# Side-chain swaps in a minibinder against a carrier domain-containing protein

The target was a carrier domain-containing protein from Actinomycetota, possibly a single domain of the full protein. Its site combined a largely helical surface with neighboring loops. The starting binder had 69 residues and met this site with two helices.

Target sequence: MANVDSSVDESVKEAVTEALALDDDEVTMESTLMNDLGAESIDLLDILFRIEKSTGVKIEASDLGDYIQGGIPDDEFSDDSEVITAKGAEHLAKIMPQLDPSDVEGSVKADEVIGLFTVQNLVDLVKSRANRAA

Starting binder: NELEELEEILEILEEILKELFKEVHEKEARGGGDEEIEEEIEFLMIMIRILFQIFQEIYKLIRRIRRNQ

In silico complex, binder last:
Amino acid sequence: MANVDSSVDESVKEAVTEALALDDDEVTMESTLMNDLGAESIDLLDILFRIEKSTGVKIEASDLGDYIQGGIPDDEFSDDSEVITAKGAEHLAKIMPQLDPSDVEGSVKADEVIGLFTVQNLVDLVKSRANRAA
Amino acid sequence: NELEELEEILEILEEILKELFKEVHEKEARGGGDEEIEEEIEFLMIMIRILFQIFQEIYKLIRRIRRNQ
């Protein structure tokens, strides 16, 4: 029986390793794409393209932002200084369970959240979009 | 309206960036060690970085407009 979940895990890890020119043993599911592995914002776009090529799941840059923000209005997700609110932190902890909401609320800016995004978080996003795209 | 137009421009830029990355990947697969192909890749990457910078600036503008509404 084919295991789609296993295929997505491997496709995402391969996209990350190829885009960042890393060895297979440098990438774990817990690695943050930017902070641990050194991805820049432009590398994230390359990774998403490679994922689409290998899985058929199209993820646009706006889809990544929408996933992180979860449909919460901008002024409820972060404050006027772009710092994550209590509501934003509660949501982020749901989709990024490695995060403690108390470490995020009032401390992390919205544009810094992507730096905490892991390979596992990206895999979960890809699987979520694959299930919607029927 | 202006917000929708900016969002459409971002979509177009993302499609262009995707095509440029595709071309880079194809040249990398074909051309290890060929100086002319490596120069073409370098040029494409310069274009990609410039277009991505424009993409980022439009994205920032869209966020600013949304927060002010």
């Amino acid at each position: 029986m084919a295991n789609v979940d296993s295929s997505v895990d491997e496709s995402v890890k391969e996209a990350v390793t190829e885009a960042l020119a890393l060895d297979d043993d440098e990438v774990t599911m817990e690695s943050t794409l930017m902070n641990d592995l050194g991805a820049e914002s432009i590398d994230l776009l390359d990774i998403l393209f490679r994922i689409e090529k290998s899985t058929g799941v199209k993820i646009e840059a706006s889809d990544l932002g929408d996933y992180i923000q979860g449909g919460i209005p901008d002024d409820e997700f972060s404050d006027d200084s772009e710092v994550i609110t209590a509501k934003g932190a509660e949501h982020l902890a749901k989709i990024m369970p490695q995060l403690d909401p108390s470490d995020v609320e009032g401390s992390v800016k919205a544009d810094e959240v992507i730096g905490l995004f892991t390979v596992q978080n990206l895999v979960d996003l890809v699987k979520s979009r694959a299930n919607r795209a029927a | 309206n202006e917000l929708e137009e900016l969002e459409e421009i971002l979509e177009i830029l993302e499609e262009i960036l995707k095509e440029l990355f595709k071309e880079v990947h194809e040249k990398e697969a074909r051309g290890g060690g060929d100086e002319e192909i490596e120069e073409e890749i370098e040029f494409l990457m310069i274009m990609i970085r410039i277009l991505f910078q424009i993409f980022q600036e439009i994205y920032k503008l869209i966020r600013r407009i949304r927060r002010n509404q």

At the site, the target's hydrophobic Ile42, Leu45 and Phe49 lay among the charged Asp46, Arg50, Glu52 and Lys53. Nearby were Lys58, Glu60 and Ala61, with an acidic stretch around Asp74 and Asp79 farther along the chain.

All structures and binding effects described here were computed, and none is an experimental finding. Each trial made one or more swaps in the current lead, meaning the best design up to that point.

## Trial 1: E14D

When E14D was introduced into the starting binder, predicted binding declined. Glu14, in the binder's first helix, had rested against the target's Leu45 and Glu60 and hydrogen-bonded to the backbone of Ala61. Aspartate, one carbon shorter, lost Leu45 and the hydrogen bond but stayed near the negative Glu60. It probably kept the repulsion while giving up the benefits, and Glu14 was retained.

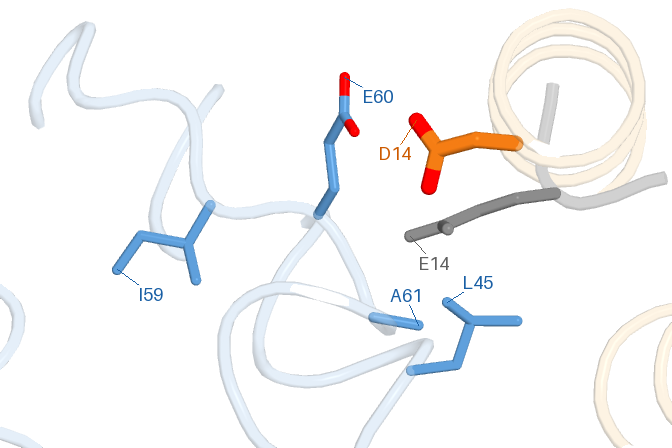
E14D, with the old side chain in gray, the new one in orange, and the target's Leu45, Glu60 and Ala61 in blue. Dashes in these pictures mark polar contacts in a single prediction; the discussion ignores those that don't recur across predictions.

## Trial 2: E14K

With E14K, the modelled binder appeared to hold the target far less tightly. A positive charge beside the target's Glu60 might seem attractive, but no reliable bound arrangement emerged, so the lysine's contacts could not be read. One possible reason is that a lysine side chain cannot accept the backbone hydrogen bond that glutamate did. The swap was dropped.

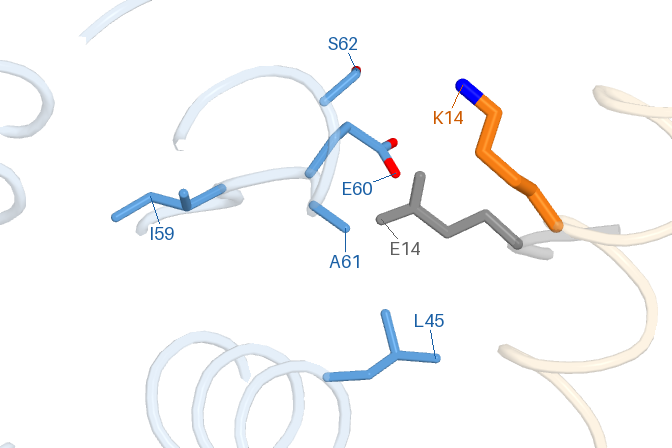
E14K near the target's Leu45, Glu60, Ala61 and Ser62.

## Trial 3: K18L

For K18L, the model expected binding to fall sharply. Lys18, a turn farther along the first helix, had lain against the target's Phe49 and formed a salt bridge with Glu52. Leucine lost the bridge and only grazed the ring. The position seemed to need length and charge more than hydrophobicity, and the lead was unchanged.

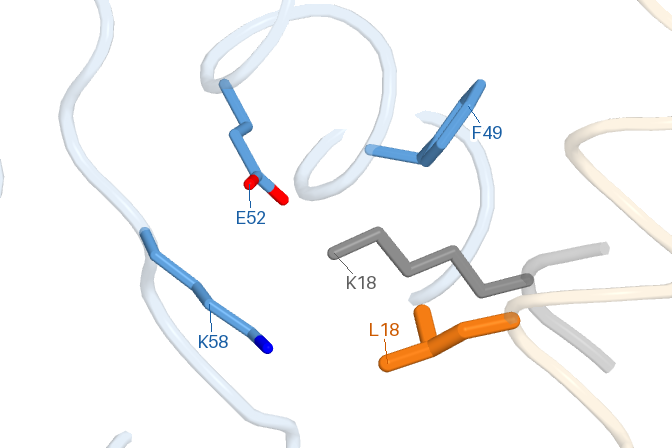
K18L beside the target's Phe49, Glu52 and Lys58.

## Trial 4: E14N, L17I, F52D and R67Q

Together, E14N, L17I, F52D and R67Q decreased the binder's predicted affinity. In the first helix, Asn14 only brushed the target's Glu60 and Ala61, while Ile17 preserved the contact with Leu45. In the second, Asp52 hydrogen-bonded to the target's Ser41 and still met Leu45, but lost Ile42. Gln67 stayed against Asp74 without arginine's hydrogen bonds to Asp74, Ser78 and Asp79. No single swap could be blamed, and none was kept.

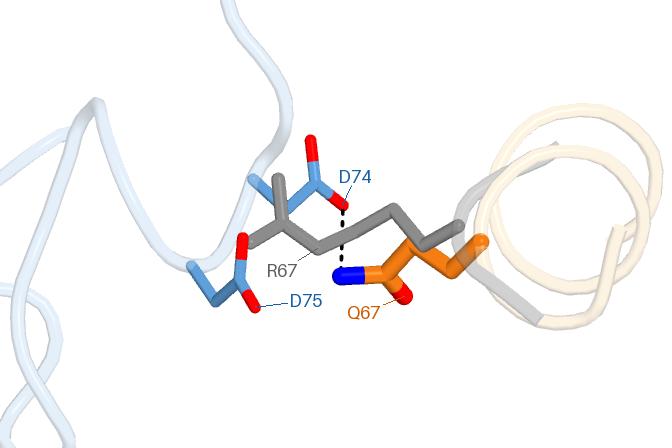
R67Q near the target's Asp74 and Asp75, with the old binder laid onto the new pose.

## Trial 5: K18R

In the computational screen, K18R was predicted to strengthen binding. Like lysine, the binder's Arg18 lay on the target's Phe49 and paired with Glu52, despite the positive Lys58 nearby. The unchanged partners did not explain the gain, though arginine's flat guanidinium group may suit both an aromatic ring and a carboxylate better. This design became the current lead.

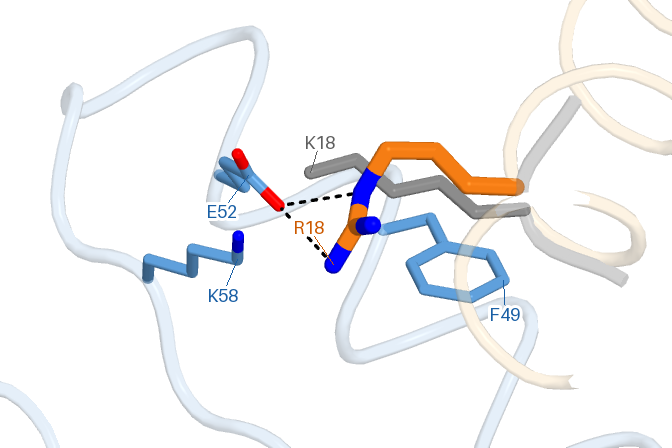
K18R with the target's Phe49, Glu52 and Lys58.

## Trial 6: H25Y

The binder carrying H25Y outperformed the current lead in predicted binding. His25, late in the first helix, had hydrogen-bonded to the target's Asp46 and Arg50. Tyrosine gave up the bond to Arg50 but bonded to both the side chain and backbone of Asp46, with its ring against Phe49 and Arg50. A larger ring tipped with a hydroxyl plausibly suited this partly polar surface. The swap was carried forward, although the binder's Phe21 lost contact with Ile42.

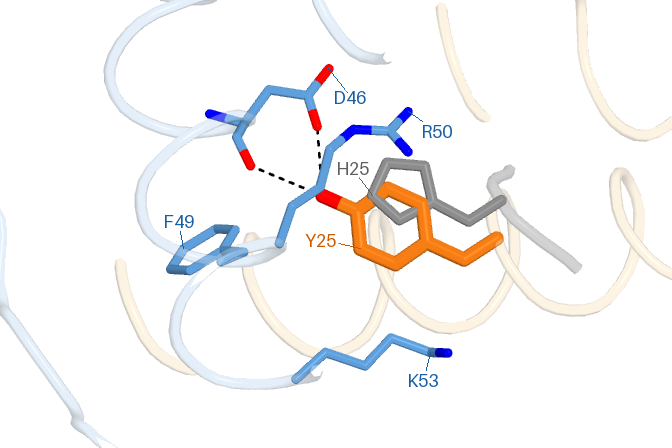
H25Y among the target's Asp46, Phe49, Arg50 and Lys53.

## Trial 7: F21V

Once F21V was introduced, computed binding declined steeply. Phe21, between the binder's Arg18 and Tyr25, had covered the target's Asp46 and Phe49, whereas valine reached only Phe49. Elsewhere, the binder's Glu14 shifted its hydrogen bonding from Ala61 to Ser62, and Glu15 lost a salt bridge with Lys58. The large ring probably helped seat the whole helix, and it was retained.

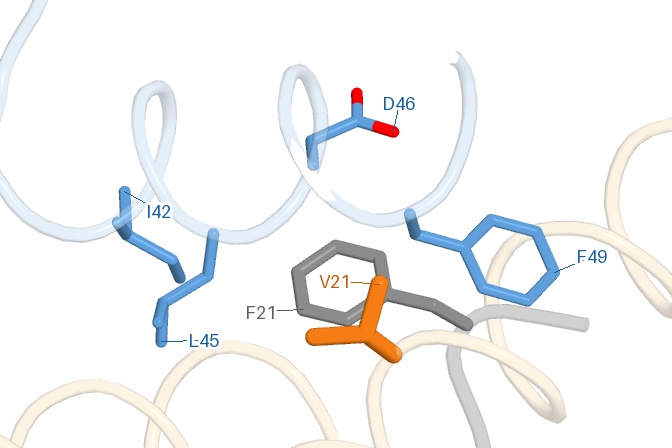
F21V facing the target's Ile42, Leu45, Asp46 and Phe49.

## Trial 8: Y25E

With Y25E, the binder was predicted to bind much less tightly. Glutamate formed salt bridges with the target's Arg50 and Lys53, but lost tyrosine's ring packing and hydrogen bonds to Asp46. The binder's Glu28 also lost its own bridge to Arg50. Charge pairing apparently could not replace the ring's fit, so Tyr25 stayed.

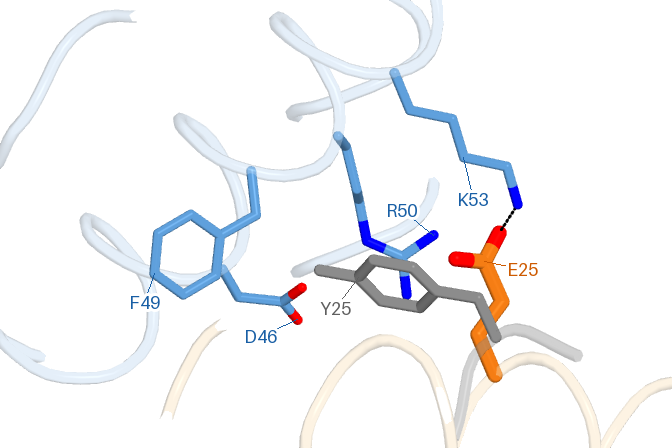
Y25E with the target's Asp46, Phe49, Arg50 and Lys53.

## Trial 9: F43A

For F43A, the model expected binding to hold about steady. Neither phenylalanine nor alanine at this position in the binder's second helix made a lasting target contact, which may be why losing a whole ring mattered so little. The swap was not adopted.

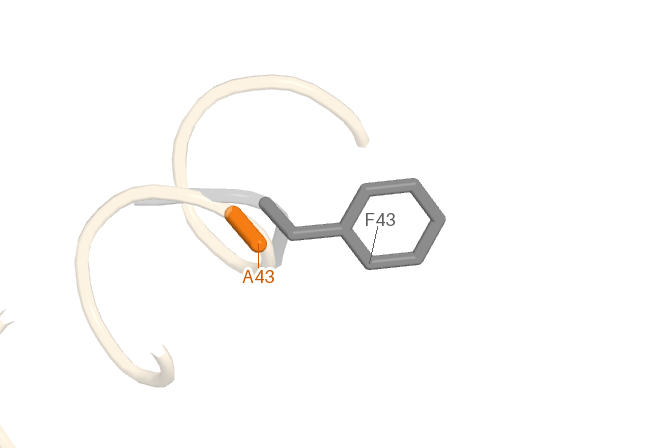
F43A, with no target residue close enough to be drawn.

## Trial 10: I54P

Within the binder, I54P increased predicted affinity for the target. Neither residue at this second-helix position touched the target steadily, but the binder's nearby Gln56 gained a hydrogen bond to the target's Ser41. Proline usually disrupts helices, and a local bend might have repositioned Gln56, though the contacts could not establish this. The variant became the current lead.

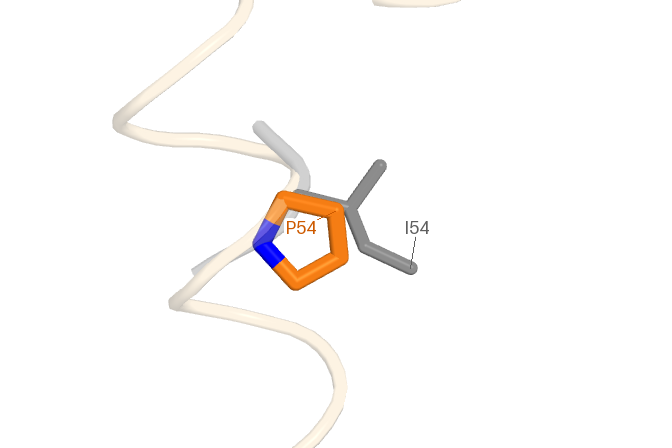
I54P, with no target residue within drawing range.

## Trial 11: D34I

The screen predicted that D34I would greatly weaken binding. Position 34 lay in the binder's connecting loop and had no steady target contact before or after. Yet the binder's Glu14 lost the target's Phe49, Leu17 lost Leu45, and Gln56 lost Ser41. Aspartate often stabilizes turns and helix starts, so the branched isoleucine may have disturbed how the helices were presented. Asp34 was kept.

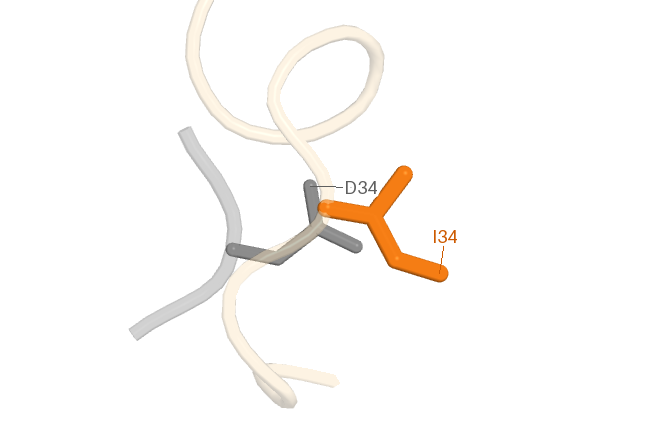
D34I, with the old binder laid onto the new pose and no target residue near enough to draw.

## Trial 12: R67K

A binder bearing R67K roughly matched the current lead in modelled binding. Near the end of the second helix, lysine reproduced arginine's hydrogen bonds to the backbone of the target's Asp74, Ser78 and Asp79, and to the Ser78 side chain. Either long, positive donor seemed to suit this acidic stretch. The lead kept Arg67.

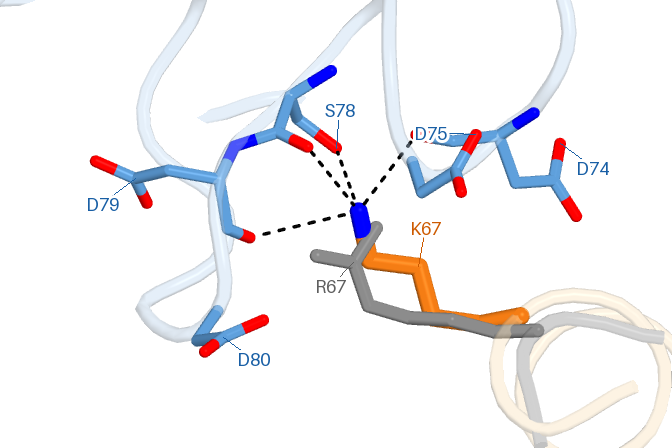
R67K beside the target's Asp74, Ser78 and Asp79.

## Trial 13: F52E

When F52E entered the current lead, predicted binding dropped a long way. The binder's Phe52 had spanned the target's Ser41, Ile42 and Leu45, while glutamate met only Ile42. The binder's Leu17 also lost Leu45, although Phe55 picked up that contact. Placing a charge against this hydrophobic patch was probably costly, and the swap was discarded.

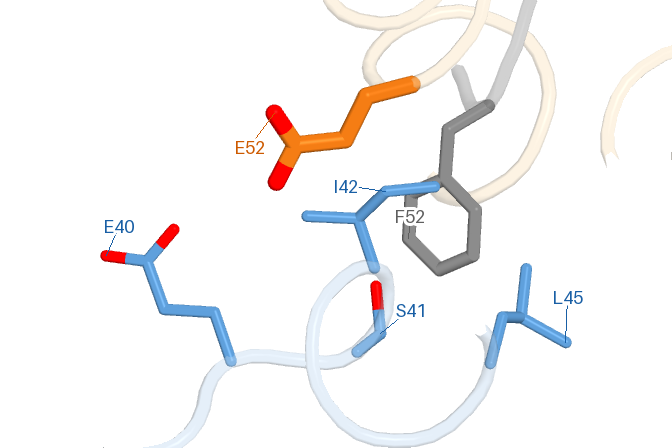
F52E near the target's Ser41, Ile42 and Leu45.

## Trial 14: Y25N

With Y25N, the binder appeared in the model to bind far more weakly. Asparagine hydrogen-bonded to the target's Arg50, but lost the bonds to Asp46 and the packing against Phe49, Arg50 and Lys53. As with glutamate, a polar partner seemed a poor substitute for a ring, and Tyr25 remained.

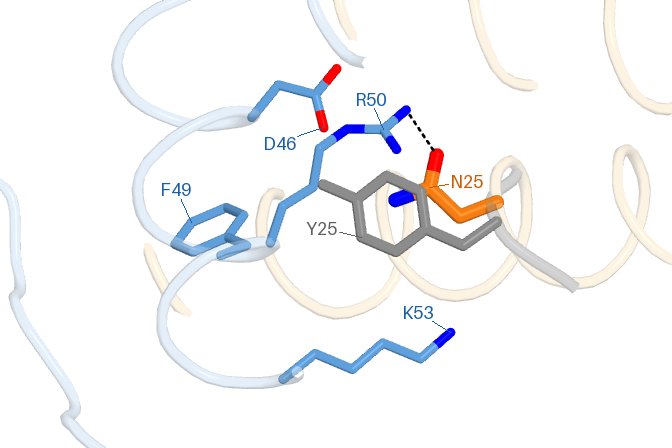
Y25N amid the target's Asp46, Phe49, Arg50 and Lys53.

## Trial 15: R18G

For R18G, binding was expected to fall substantially. Glycine removed the salt bridge to the target's Glu52 and nearly all contact with Phe49, and its flexibility may also have loosened the helix. Relief from the like charge of Lys58 apparently counted for little, so Arg18 stayed.

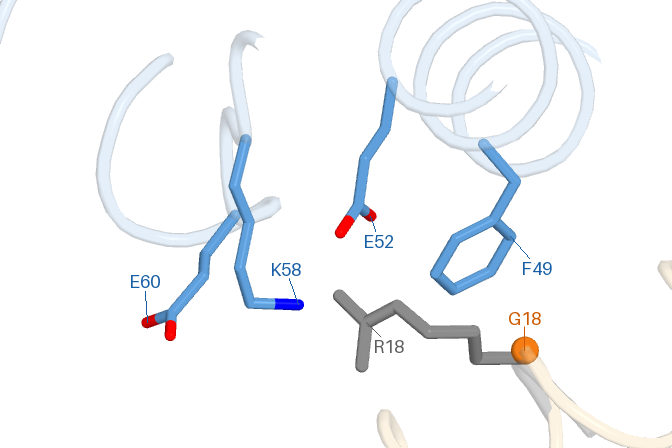
R18G opposite the target's Phe49, Glu52 and Lys58.

## Trial 16: E14D

Made in the current lead, E14D greatly decreased predicted affinity. Glu14 had packed against the target's Phe49 and Glu60 and bonded to the Ala61 backbone. Aspartate kept only the unfavorable closeness to Glu60's charge, and the binder's Gln56 lost its bond to Ser41. Reach again seemed essential, and Glu14 was retained.

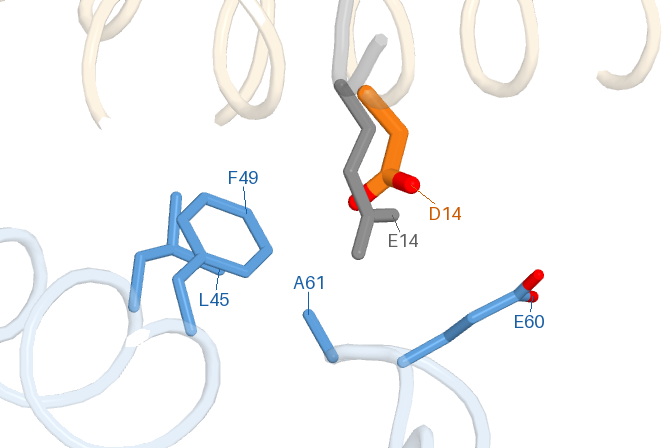
E14D with the target's Leu45, Phe49, Glu60 and Ala61.

## Trial 17: R63N

In the screen, R63N was predicted to leave binding essentially unchanged. Arg63, in the binder's second helix, had only skimmed the target's Asp74 and Ala110, and asparagine made no steady contact. There was probably little to lose, and the lead stayed as it was.

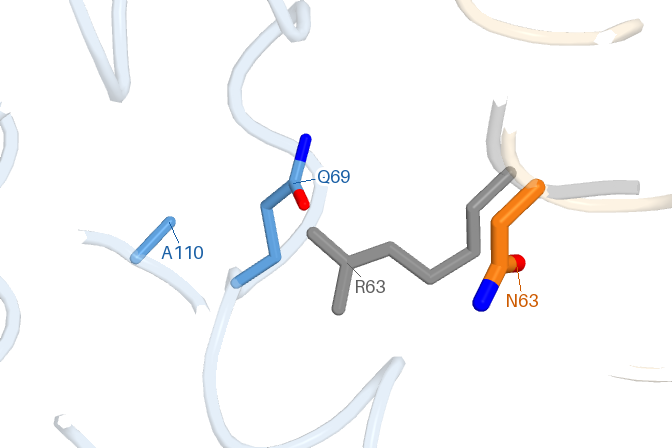
R63N near the target's Gln69 and Ala110.

## Trial 18: I9T, K22F, M47E and R63K

The binder combining I9T, K22F, M47E and R63K surpassed the current lead in computed binding. In that lead, Lys22 of the first helix had lacked a steady partner. Phe22 now lay against the target's Phe49, Glu52 and Lys53, and the binder's Arg18 gained packing against Glu52. Thr9, Glu47 and Lys63 made no lasting target contacts. The added ring was a plausible contributor, but no variant isolated it, and all four swaps were carried forward.

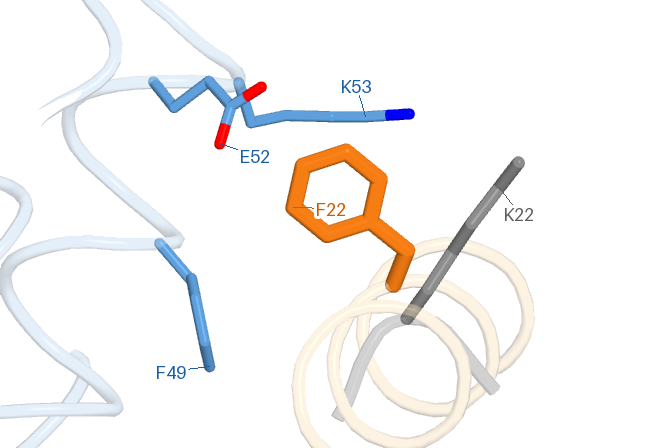
K22F against the target's Phe49, Glu52 and Lys53.

## Trial 19: K63P

When K63P was introduced, predicted binding held about level. Proline just brushed the target's Asp74, where lysine had made no steady contact, and the binder's Tyr59 gained a hydrogen bond to the Ala61 backbone. Neither change brought a clear benefit, so Lys63 stayed.

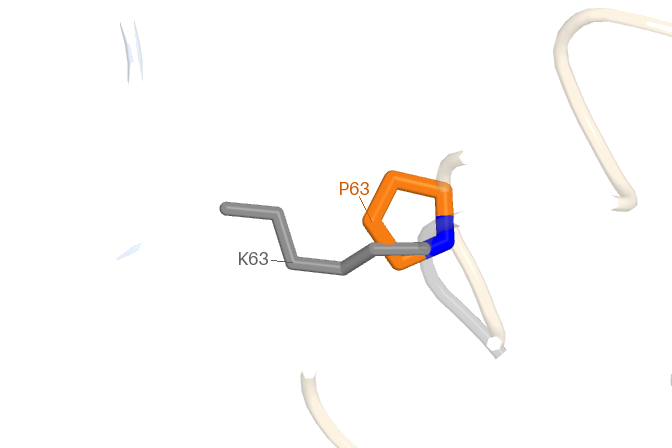
K63P, with no target residue close enough to appear.

## The final design

The best design came from trial 18 and carried I9T, K18R, K22F, H25Y, M47E, I54P and R63K. It was predicted to bind far better than the starting binder, with a confidently modelled interface.

Final binder: NELEELEETLEILEEILRELFFEVYEKEARGGGDEEIEEEIEFLMIEIRILFQPFQEIYKLIKRIRRNQ

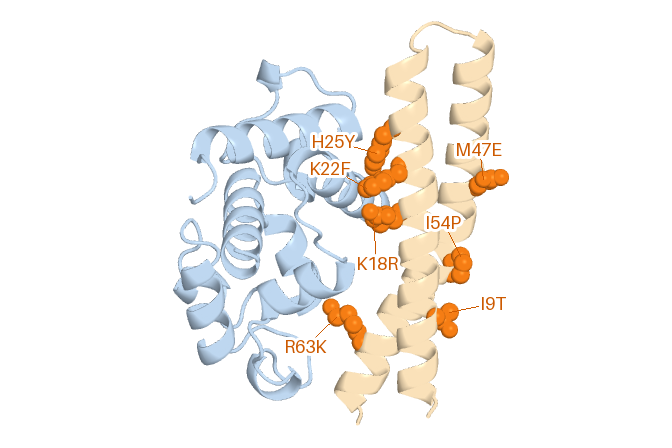
The final complex, with the target in pale blue, the binder in pale orange, and side chains that differ from the start as orange spheres.

## What this target wants from a binder

The predictions favored a first helix that surrounded the target's Phe49 with long or aromatic side chains. Binder position 14 preferred glutamate, which reached the Ala61 backbone, and position 18 preferred arginine, which paired with Glu52. Phe21 and Tyr25 covered the surface around Asp46 and Phe49, with tyrosine adding hydrogen bonds. Phe22 extended that coverage, though its own contribution remained untested.

On the second helix, the models favored phenylalanine at 52 over the target's Ile42 and Leu45, and accepted arginine or lysine at 67 beside the acidic stretch. Positions 43 and 63 tolerated the swaps tried. Away from the interface, Pro54 and Asp34 were favored for reasons that remained uncertain.

The predictions argued against shortening the side chains at 14, 18 or 21, reversing the charge at 14, trading the ring at 25 for a smaller polar group, or placing an acid at 52. Across this site, they favored reach and close packing over charge matching alone.